# A helical minibinder against a wallaby lipocalin

The target is epididymal-specific lipocalin-8-like isoform X1 from Notamacropus eugenii, possibly a single domain of the full protein.

Target sequence: MPRLSLSMSCFDKFIGLWYEVGVISNSDVFMKPKFSIKIGVMLTALNQGGIFTMMIYDKYGQCVLEQFLAIPMGIPGKYRIPHSREFQVMGTDYENYAILEFVLLLKKKRHIVTKLYSRNSSPKPNDINIFKEFWAERDYTEEQIYMLQTDEKCTKMILYVPRRKHVIRSIGRN

Starting binder, 67 residues: EETREETVERVIPNVIDYLKEQLKAAKDSGDDSKANKKRIKKLEKKLKFFEAVQKGDPKAVKDLMNQ

Predicted structure:
């Protein structure tokens, strides 16, 4: 799969909601928790100097909220993020899927994880096939690829339509 | 149909409400440990950050990310 680069003019197309639906890695840092991590969401928005990114997901039964500003590294599609991490957008159609490769430097060793993001919590079969073909070129096995378990708890907390707004409006009209 | 920008504008207040609930629970727990005090400070910092995002203040967002 050829690498795709994001131009600054394409940032508008990347904003909004993404579900983390798949993971590929041969690193124990990323693979040990695979059965304990559930589908989360990523929200992106434009910000001066980079891409605002927020993530919420269930880890070991607890909701984890992480946020950062992803700073362009001067190489198209490649961004620096906090705590000795970086990522590269490996491919996206903006409308359905995005494949991001994250690199973590820990104790002078580089740990790599590749993640499939989808605009829907139930990714399309074609997007899953693109993700699997991406790793087939690198001799990873099916055991090194896993789809995240469905979780609504943490995502519901932030995805709901505010009922308080409708209730307050009704009460205030008396 | 909701645009992606409208989705961001809807989700950010929900995150703020979530953080306010977590902060209240931590403060009301009666837990005086260093771990809980650190959690409270982290939650307060996150809440200020998302409130700045909601207001569209790019300087405040950048300043808070650099802390």
């Amino acid at each position: 799969m050829p690498r795709l680069s994001l131009s600054m003019s394409c940032f508008d197309k990347f904003i909004g909601l993404w579900y983390e639906v798949g993971v590929i890695s041969n690193s124990d840092v990323f693979m040990k928790p695979k059965f304990s991590i559930k589908i989360g969401v990523m929200l992106t928005a434009l910000n001066q100097g980079g891409i605002f990114t927020m993530m919420i997901y269930d880890k070991y039964g607890q909701c984890v909220l992480e946020q950062f500003l992803a700073i362009p590294m001067g190489i198209p599609g490649k961004y620096r993020i906090p705590h000795s991490r970086e990522f590269q957008v490996m491919g996206t159609d903006y409308e359905n899927y995005a494949i991001l490769e994250f690199v973590l430097l820990l104790k002078k060793k580089r740990h790599i994880v590749t993640k499939l993001y989808s605009r829907n919590s139930s990714p399309k079969p074609n997007d899953i096939n693109i993700f699997k073909e991406f790793w087939a070129e690198r001799d990873y096995t099916e055991e090194q690829i896993y789809m995240l378990q469905t979780d609504e708890k943490c995502t519901k907390m932030i995805l709901y339509v505010p009922r308080r707004k409708h209730v307050i409006r009704s009460i205030g009209r008396n | 149909e909701e645009t992606r920008e409208e989705t961001v504008e809807r989700v950010i207040p929900n995150v703020i409400d979530y953080l306010k609930e977590q902060l209240k629970a931590a403060k009301d727990s009666g837990d005086d440990s260093k771990a809980n005090k650190k959690r409270i400070k982290k939650l307060e910092k996150k809440l200020k950050f998302f409130e700045a995002v909601q207001k569209g203040d790019p300087k405040a967002v950048k300043d808070l990310m650099n802390q």

The target's site centres on strands bearing the nonpolar L43, F52, M54 and L65 and the polar Q67. Around them lie the stretch from M157 to P162 and a patch formed by K13, I15, Y94, E95 and R119. Three binder helices contact this surface. All structures and binding changes here are computed by a model, not measured.

## Helices 1 and 2 on the target's strands

Applied to the starting design, R4Y, F49Y and F50Y are predicted to disfavor binding strongly. Binder R4, in helix 1, forms a salt bridge with target E95 and hydrogen bonds to the backbone of target K13 and Y94. Both helix 2 phenylalanines rest on target F52. The mutant has no reliable placement, so lost charge and added hydroxyls remain equally possible causes.

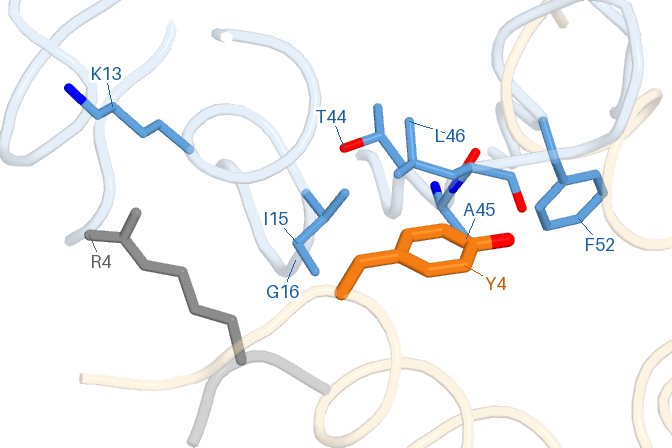
R4Y overlaid on the earlier pose, with the old side chain gray, the new one orange, and target residues including K13 and I15 blue. The close-ups each come from a single predicted structure, whose polar contacts are dashed; the discussion ignores those that don't recur across predictions.

In a word, the prediction for F50L with E51R is better. Binder F50 touches target F52, M54, L65 and Q67, whereas leucine keeps only F52, and position 51 makes no lasting contact either way. Helix 1 contacts also shift, with binder Y18 reaching target I158. The smaller side chain may let the helices settle differently, though the contacts do not establish this. The mutant becomes the working design.

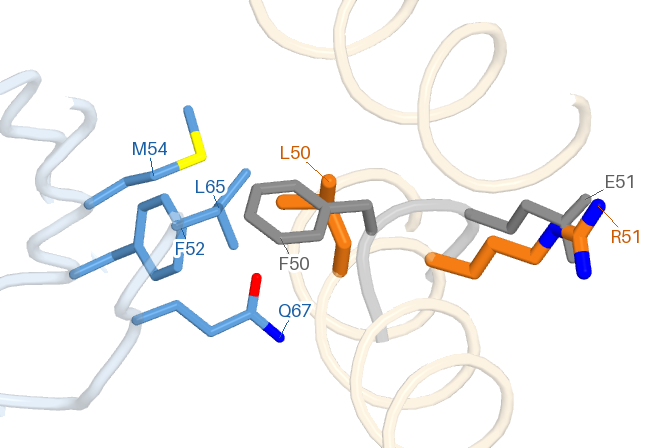
F50L and E51R, with target F52, M54, L65 and Q67.

If V11L, D17S, E21R and F49L are made, predicted binding is comparable. Binder L11 touches target L43 and L159 as valine does, and L49 retains target F52 and Q67 while giving up F68. Binder S17 stays clear of the target, and R21 only grazes target M157. Exchanging nonpolar side chains appears tolerable here, but the working design is unchanged.

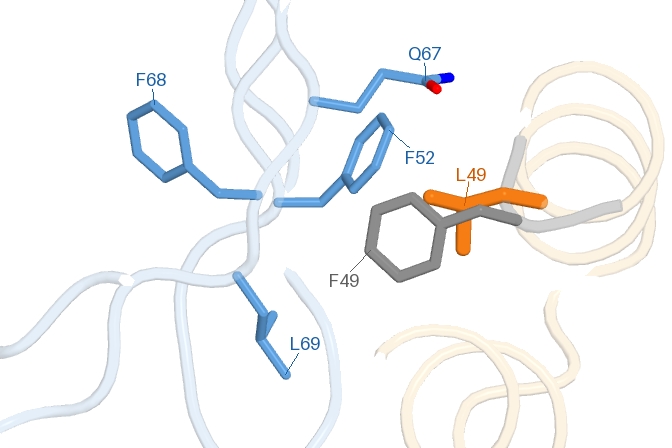
F49L, with target F52, Q67, F68 and L69.

## The middle of helix 1

Together, V8A, N14H and E21D are expected to disfavor binding sharply. Binder N14 hydrogen-bonds to the backbone of target L159, while histidine merely brushes target M157. Alanine at binder position 8 keeps target L43 but loses A45, and position 21 stays out of contact. A compact amide may suit that backbone better than a ring, although the reduced packing could also matter. The mutant is dropped.

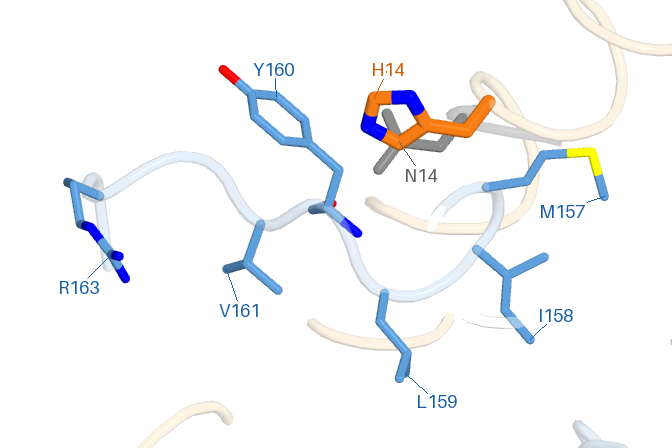
N14H, with target M157 through V161.

For V15T with N66F, the computed verdict is better. Threonine has nearly the shape of valine, and it keeps target M54 and I158 while adding L65. Binder N14 moves its backbone hydrogen bond from target L159 to I158, and F66, in helix 3, has no persistent contact at this stage. A closer fit of helix 1 is a plausible explanation. Both replacements enter the working design.

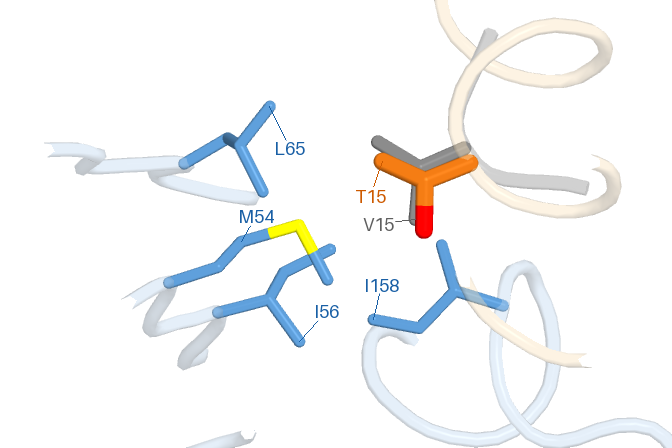
V15T, with target M54, I56, L65 and I158.

With T15S and L50W, binding is likely to be far poorer. Serine removes a methyl group from the residue lying against target M54, L65 and I158, while tryptophan adds bulk where leucine meets target F52 and M54. The model cannot place the mutant with confidence, so crowding or lost packing is only a guess. Neither replacement is kept.

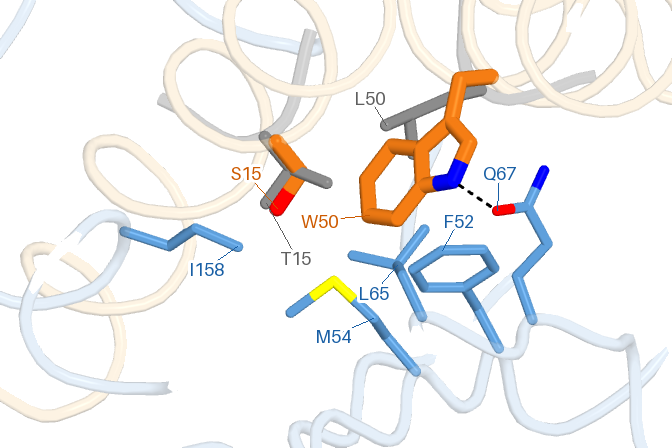
L50W and T15S, with target F52, M54, L65, Q67 and I158.

Applied to the working design, V11L, L19T and M65L are predicted to disfavor binding. Binder L11 loses target I158, T19 scarcely reaches target L65, and the new leucine in helix 3 keeps target L69 but loses I71. Nonpolar packing thins at all three places. Since V11L also occurs in a neutral mutant, it cannot simply be blamed. The set is discarded.

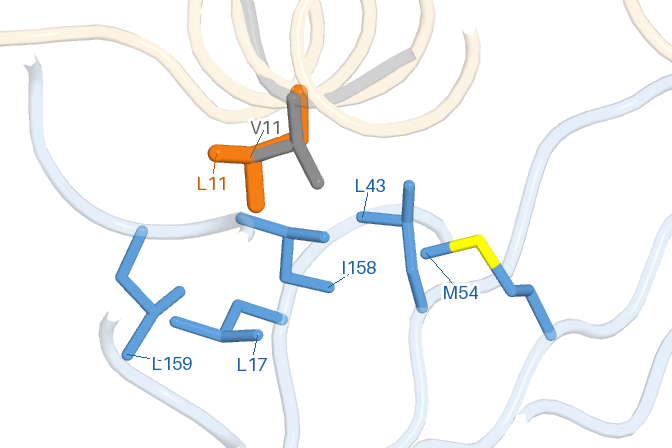
V11L, with target L43, I158 and L159.

## The start of helix 1 and the flanking helices

The forecast for E5Q with I12K is much worse. Binder E5 lies against target I15, and binder I12 against target L43. No dependable pose emerges for the mutant. Placing a charged lysine on a nonpolar surface is the likelier cause, though the two replacements are not tested apart. The working design stands.

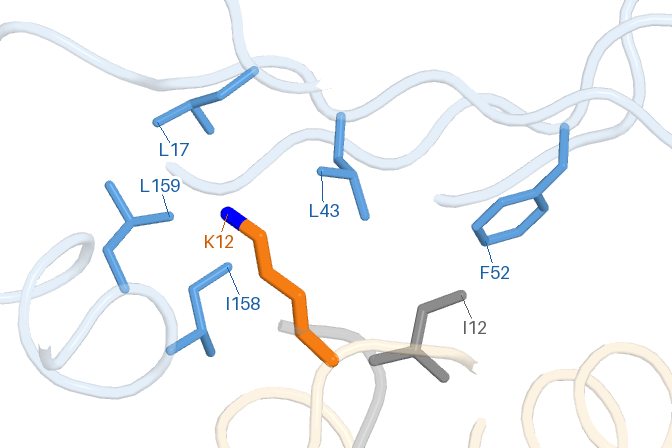
I12K overlaid on the earlier pose, with target L17, L43, F52, I158 and L159.

If R4E and F49Y are made, binding is expected to be much weaker. The binder docks differently, with E4 beside target Q67 and Y49 on target L17 instead of F52, Q67 and F68. Reversing the charge removes the salt bridge to target E95, which may help release the original pose. This mutant is also set aside.

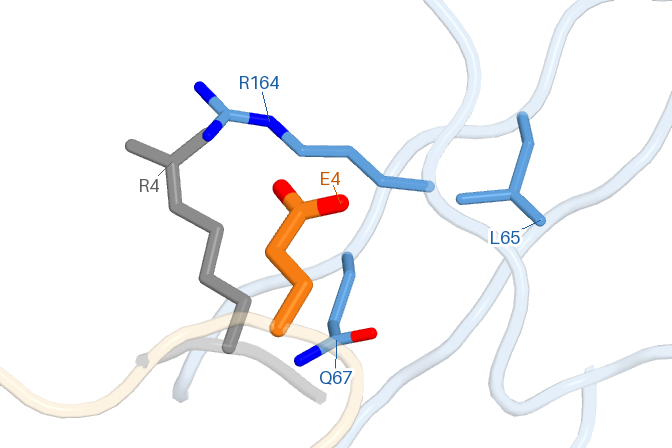
R4E, with the old binder overlaid on the new pose, near target L65, Q67 and R164.

As a group, E5D, K46P, F49N and P58K are binding-neutral in the model. Binder D5 nearly loses target I15. In helix 2, P46 gives up lysine's hydrogen bond to the target L65 backbone but packs against L65 and Q67, while N49 trades aromatic packing for a hydrogen bond to target Q67. Binder K58 still touches target Q48. New helix 3 contacts from binder V61 and L64 may offset the losses. Nothing is carried forward.

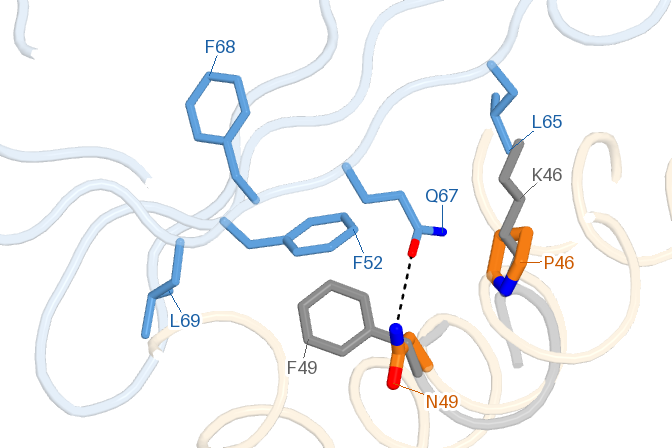
K46P and F49N, with target F52, L65, Q67 and F68.

Summed up, T15V with M65D is predicted to be worse. Restoring valine loses the contact with target L65, and binder L19 slips off that residue too. Aspartate abandons target L69 and I71, which are nonpolar partners better suited to methionine. Either loss could account for the decline, and the working design keeps T15 and M65.

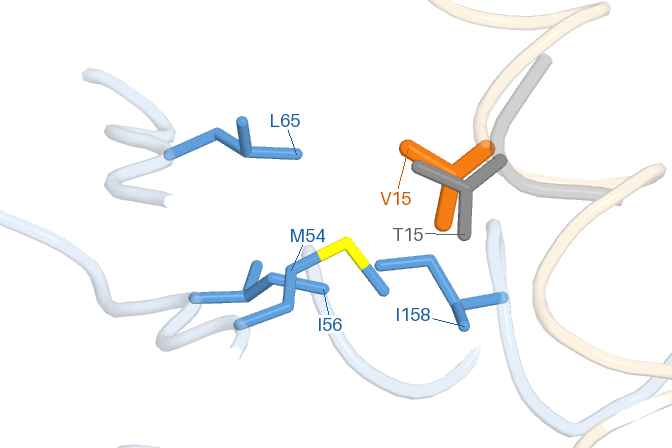
T15V, with target M54, I56, L65 and I158.

With P13G, K46H and P58D, binding is likely to be better. Binder H46 packs on target L65 and hydrogen-bonds to Q67 through side chain and backbone, though lysine's bond to the L65 backbone goes. Where proline only rests on target Q48, D58 hydrogen-bonds to target N47 and the Q48 backbone. Position 13 has no steady contact before or after. The added polar pairing may explain the gain, and all three join the working design.

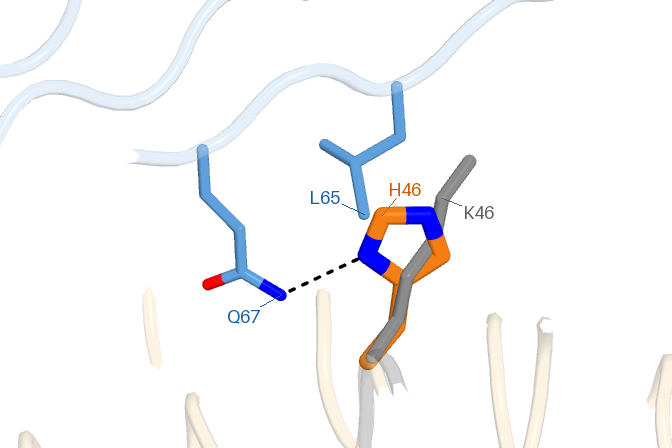
K46H, with target L65 and Q67.

## Along helix 1 and across to helix 3

Applied together, R4Q, E5A, V53R and D58R are computed to disfavor binding. The pose changes, taking binder Q4 and A5 from the patch around target I15 to target P162 and V161. Binder R53 and R58 meet target L159, in place of valine on target F52 and aspartate on target N47 and Q48. Several anchors go at once, so none can be singled out. The mutant is not retained.

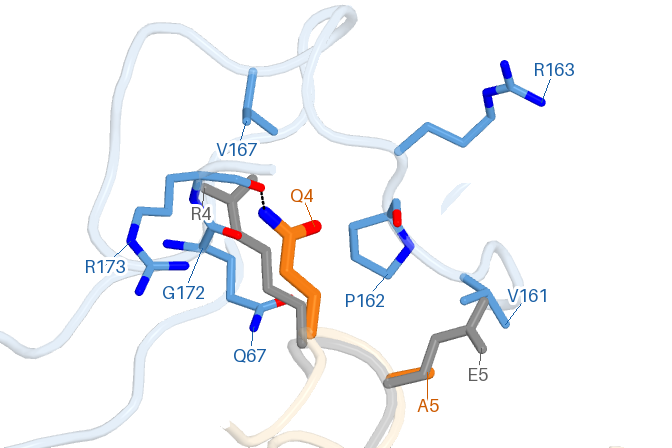
R4Q and E5A, with the old binder overlaid on the new pose, near target V161, P162 and R163.

The predicted result of R4E with R10T is far worse. Binder R10 hydrogen-bonds to the backbone of target L159 and Y160, whereas the short threonine holds no contact. The binder again relocates, leaving E4 just within reach of target I168. Losing both arginines probably removes interactions that orient helix 1, and the working design keeps them.

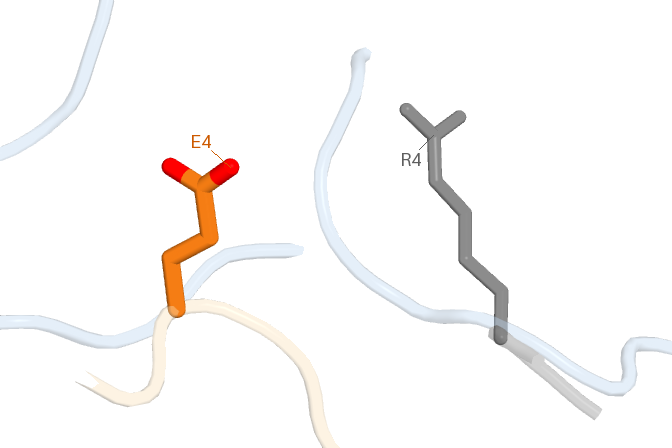
R4E, with the old binder overlaid on the new pose and no target residue near enough to draw.

If R4Q, Y18H, V53R and D58Q are made, modelled binding is much poorer. In an altered pose, binder Q4 only skims target Q67 and P162, and H18 leaves target M157 for D12 and L46. Binder R53 bonds to the backbone of target I158 and Y160, and Q58 touches target L159. These new contacts apparently cannot make up for the old ones, and the mutant is dropped.

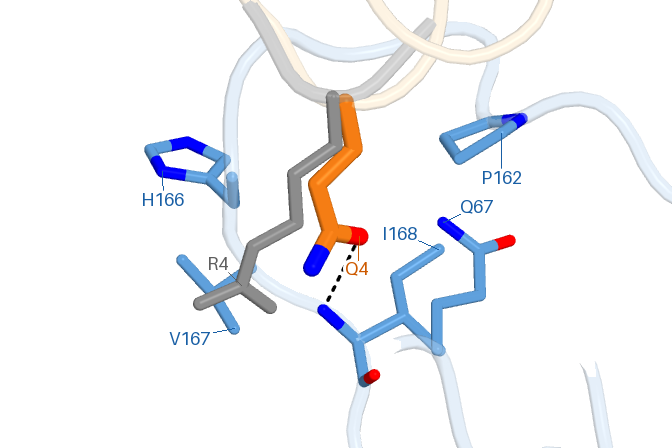
R4Q, with the old binder overlaid on the new pose, near target Q67 and P162.

Applied to the working design, I12V, Y18W, K20E and M65A are predicted to favor binding. Binder Y18 touches only target M157, while tryptophan also covers I56 and C63. Binder V12 retains little contact with target L43, A65 still meets target L69, and position 20 stays off the interface. The broader ring is the most plausible contributor, although it is never tested alone. All four are kept.

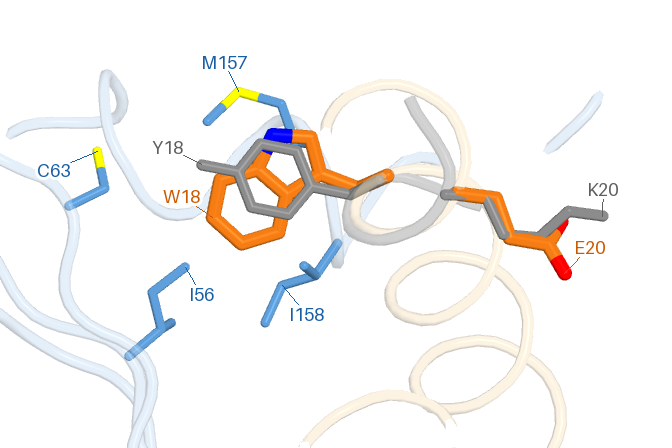
Y18W and K20E, with target I56, C63, M157 and I158.

## The whole interface

This last mutant is the best design overall, predicted to bind far better than the start, with a confidently modelled interface.

Final binder: EETREETVERVVGNTIDWLEEQLKAAKDSGDDSKANKKRIKKLEKHLKFLRAVQKGDDKAVKDLAFQ

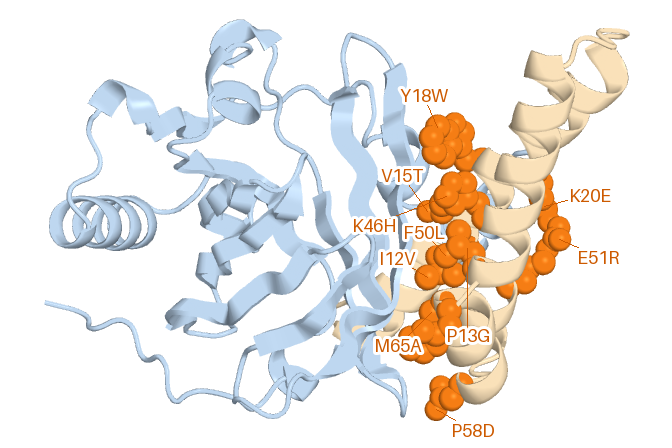
The final complex, with the target pale blue, the binder pale orange, and side chains that differ from the start as orange spheres.

The predictions favor a nonpolar centre held in place by polar contacts. Binder V8 and V11 cover target L43, T15 and L19 meet target L65, and F49, L50 and V53 gather on target F52. Moderate size seems to suit binder positions 15 and 50, while position 18 has room for a large aromatic. In helix 3, binder A65 and F66 meet target L69 and I71.

At the edges, the predictions favor binder R4 beside target E95, R10 and N14 along the target backbone from I158 to Y160, H46 at target Q67, and D58 at target N47 and Q48. They caution most against replacing R4, since every mutant lacking it loses or changes its pose. They also caution against charge at binder positions 12, 53 and 65, and tyrosine or tryptophan at 49 or 50. Because replacements always come in groups, each of these preferences remains an inference.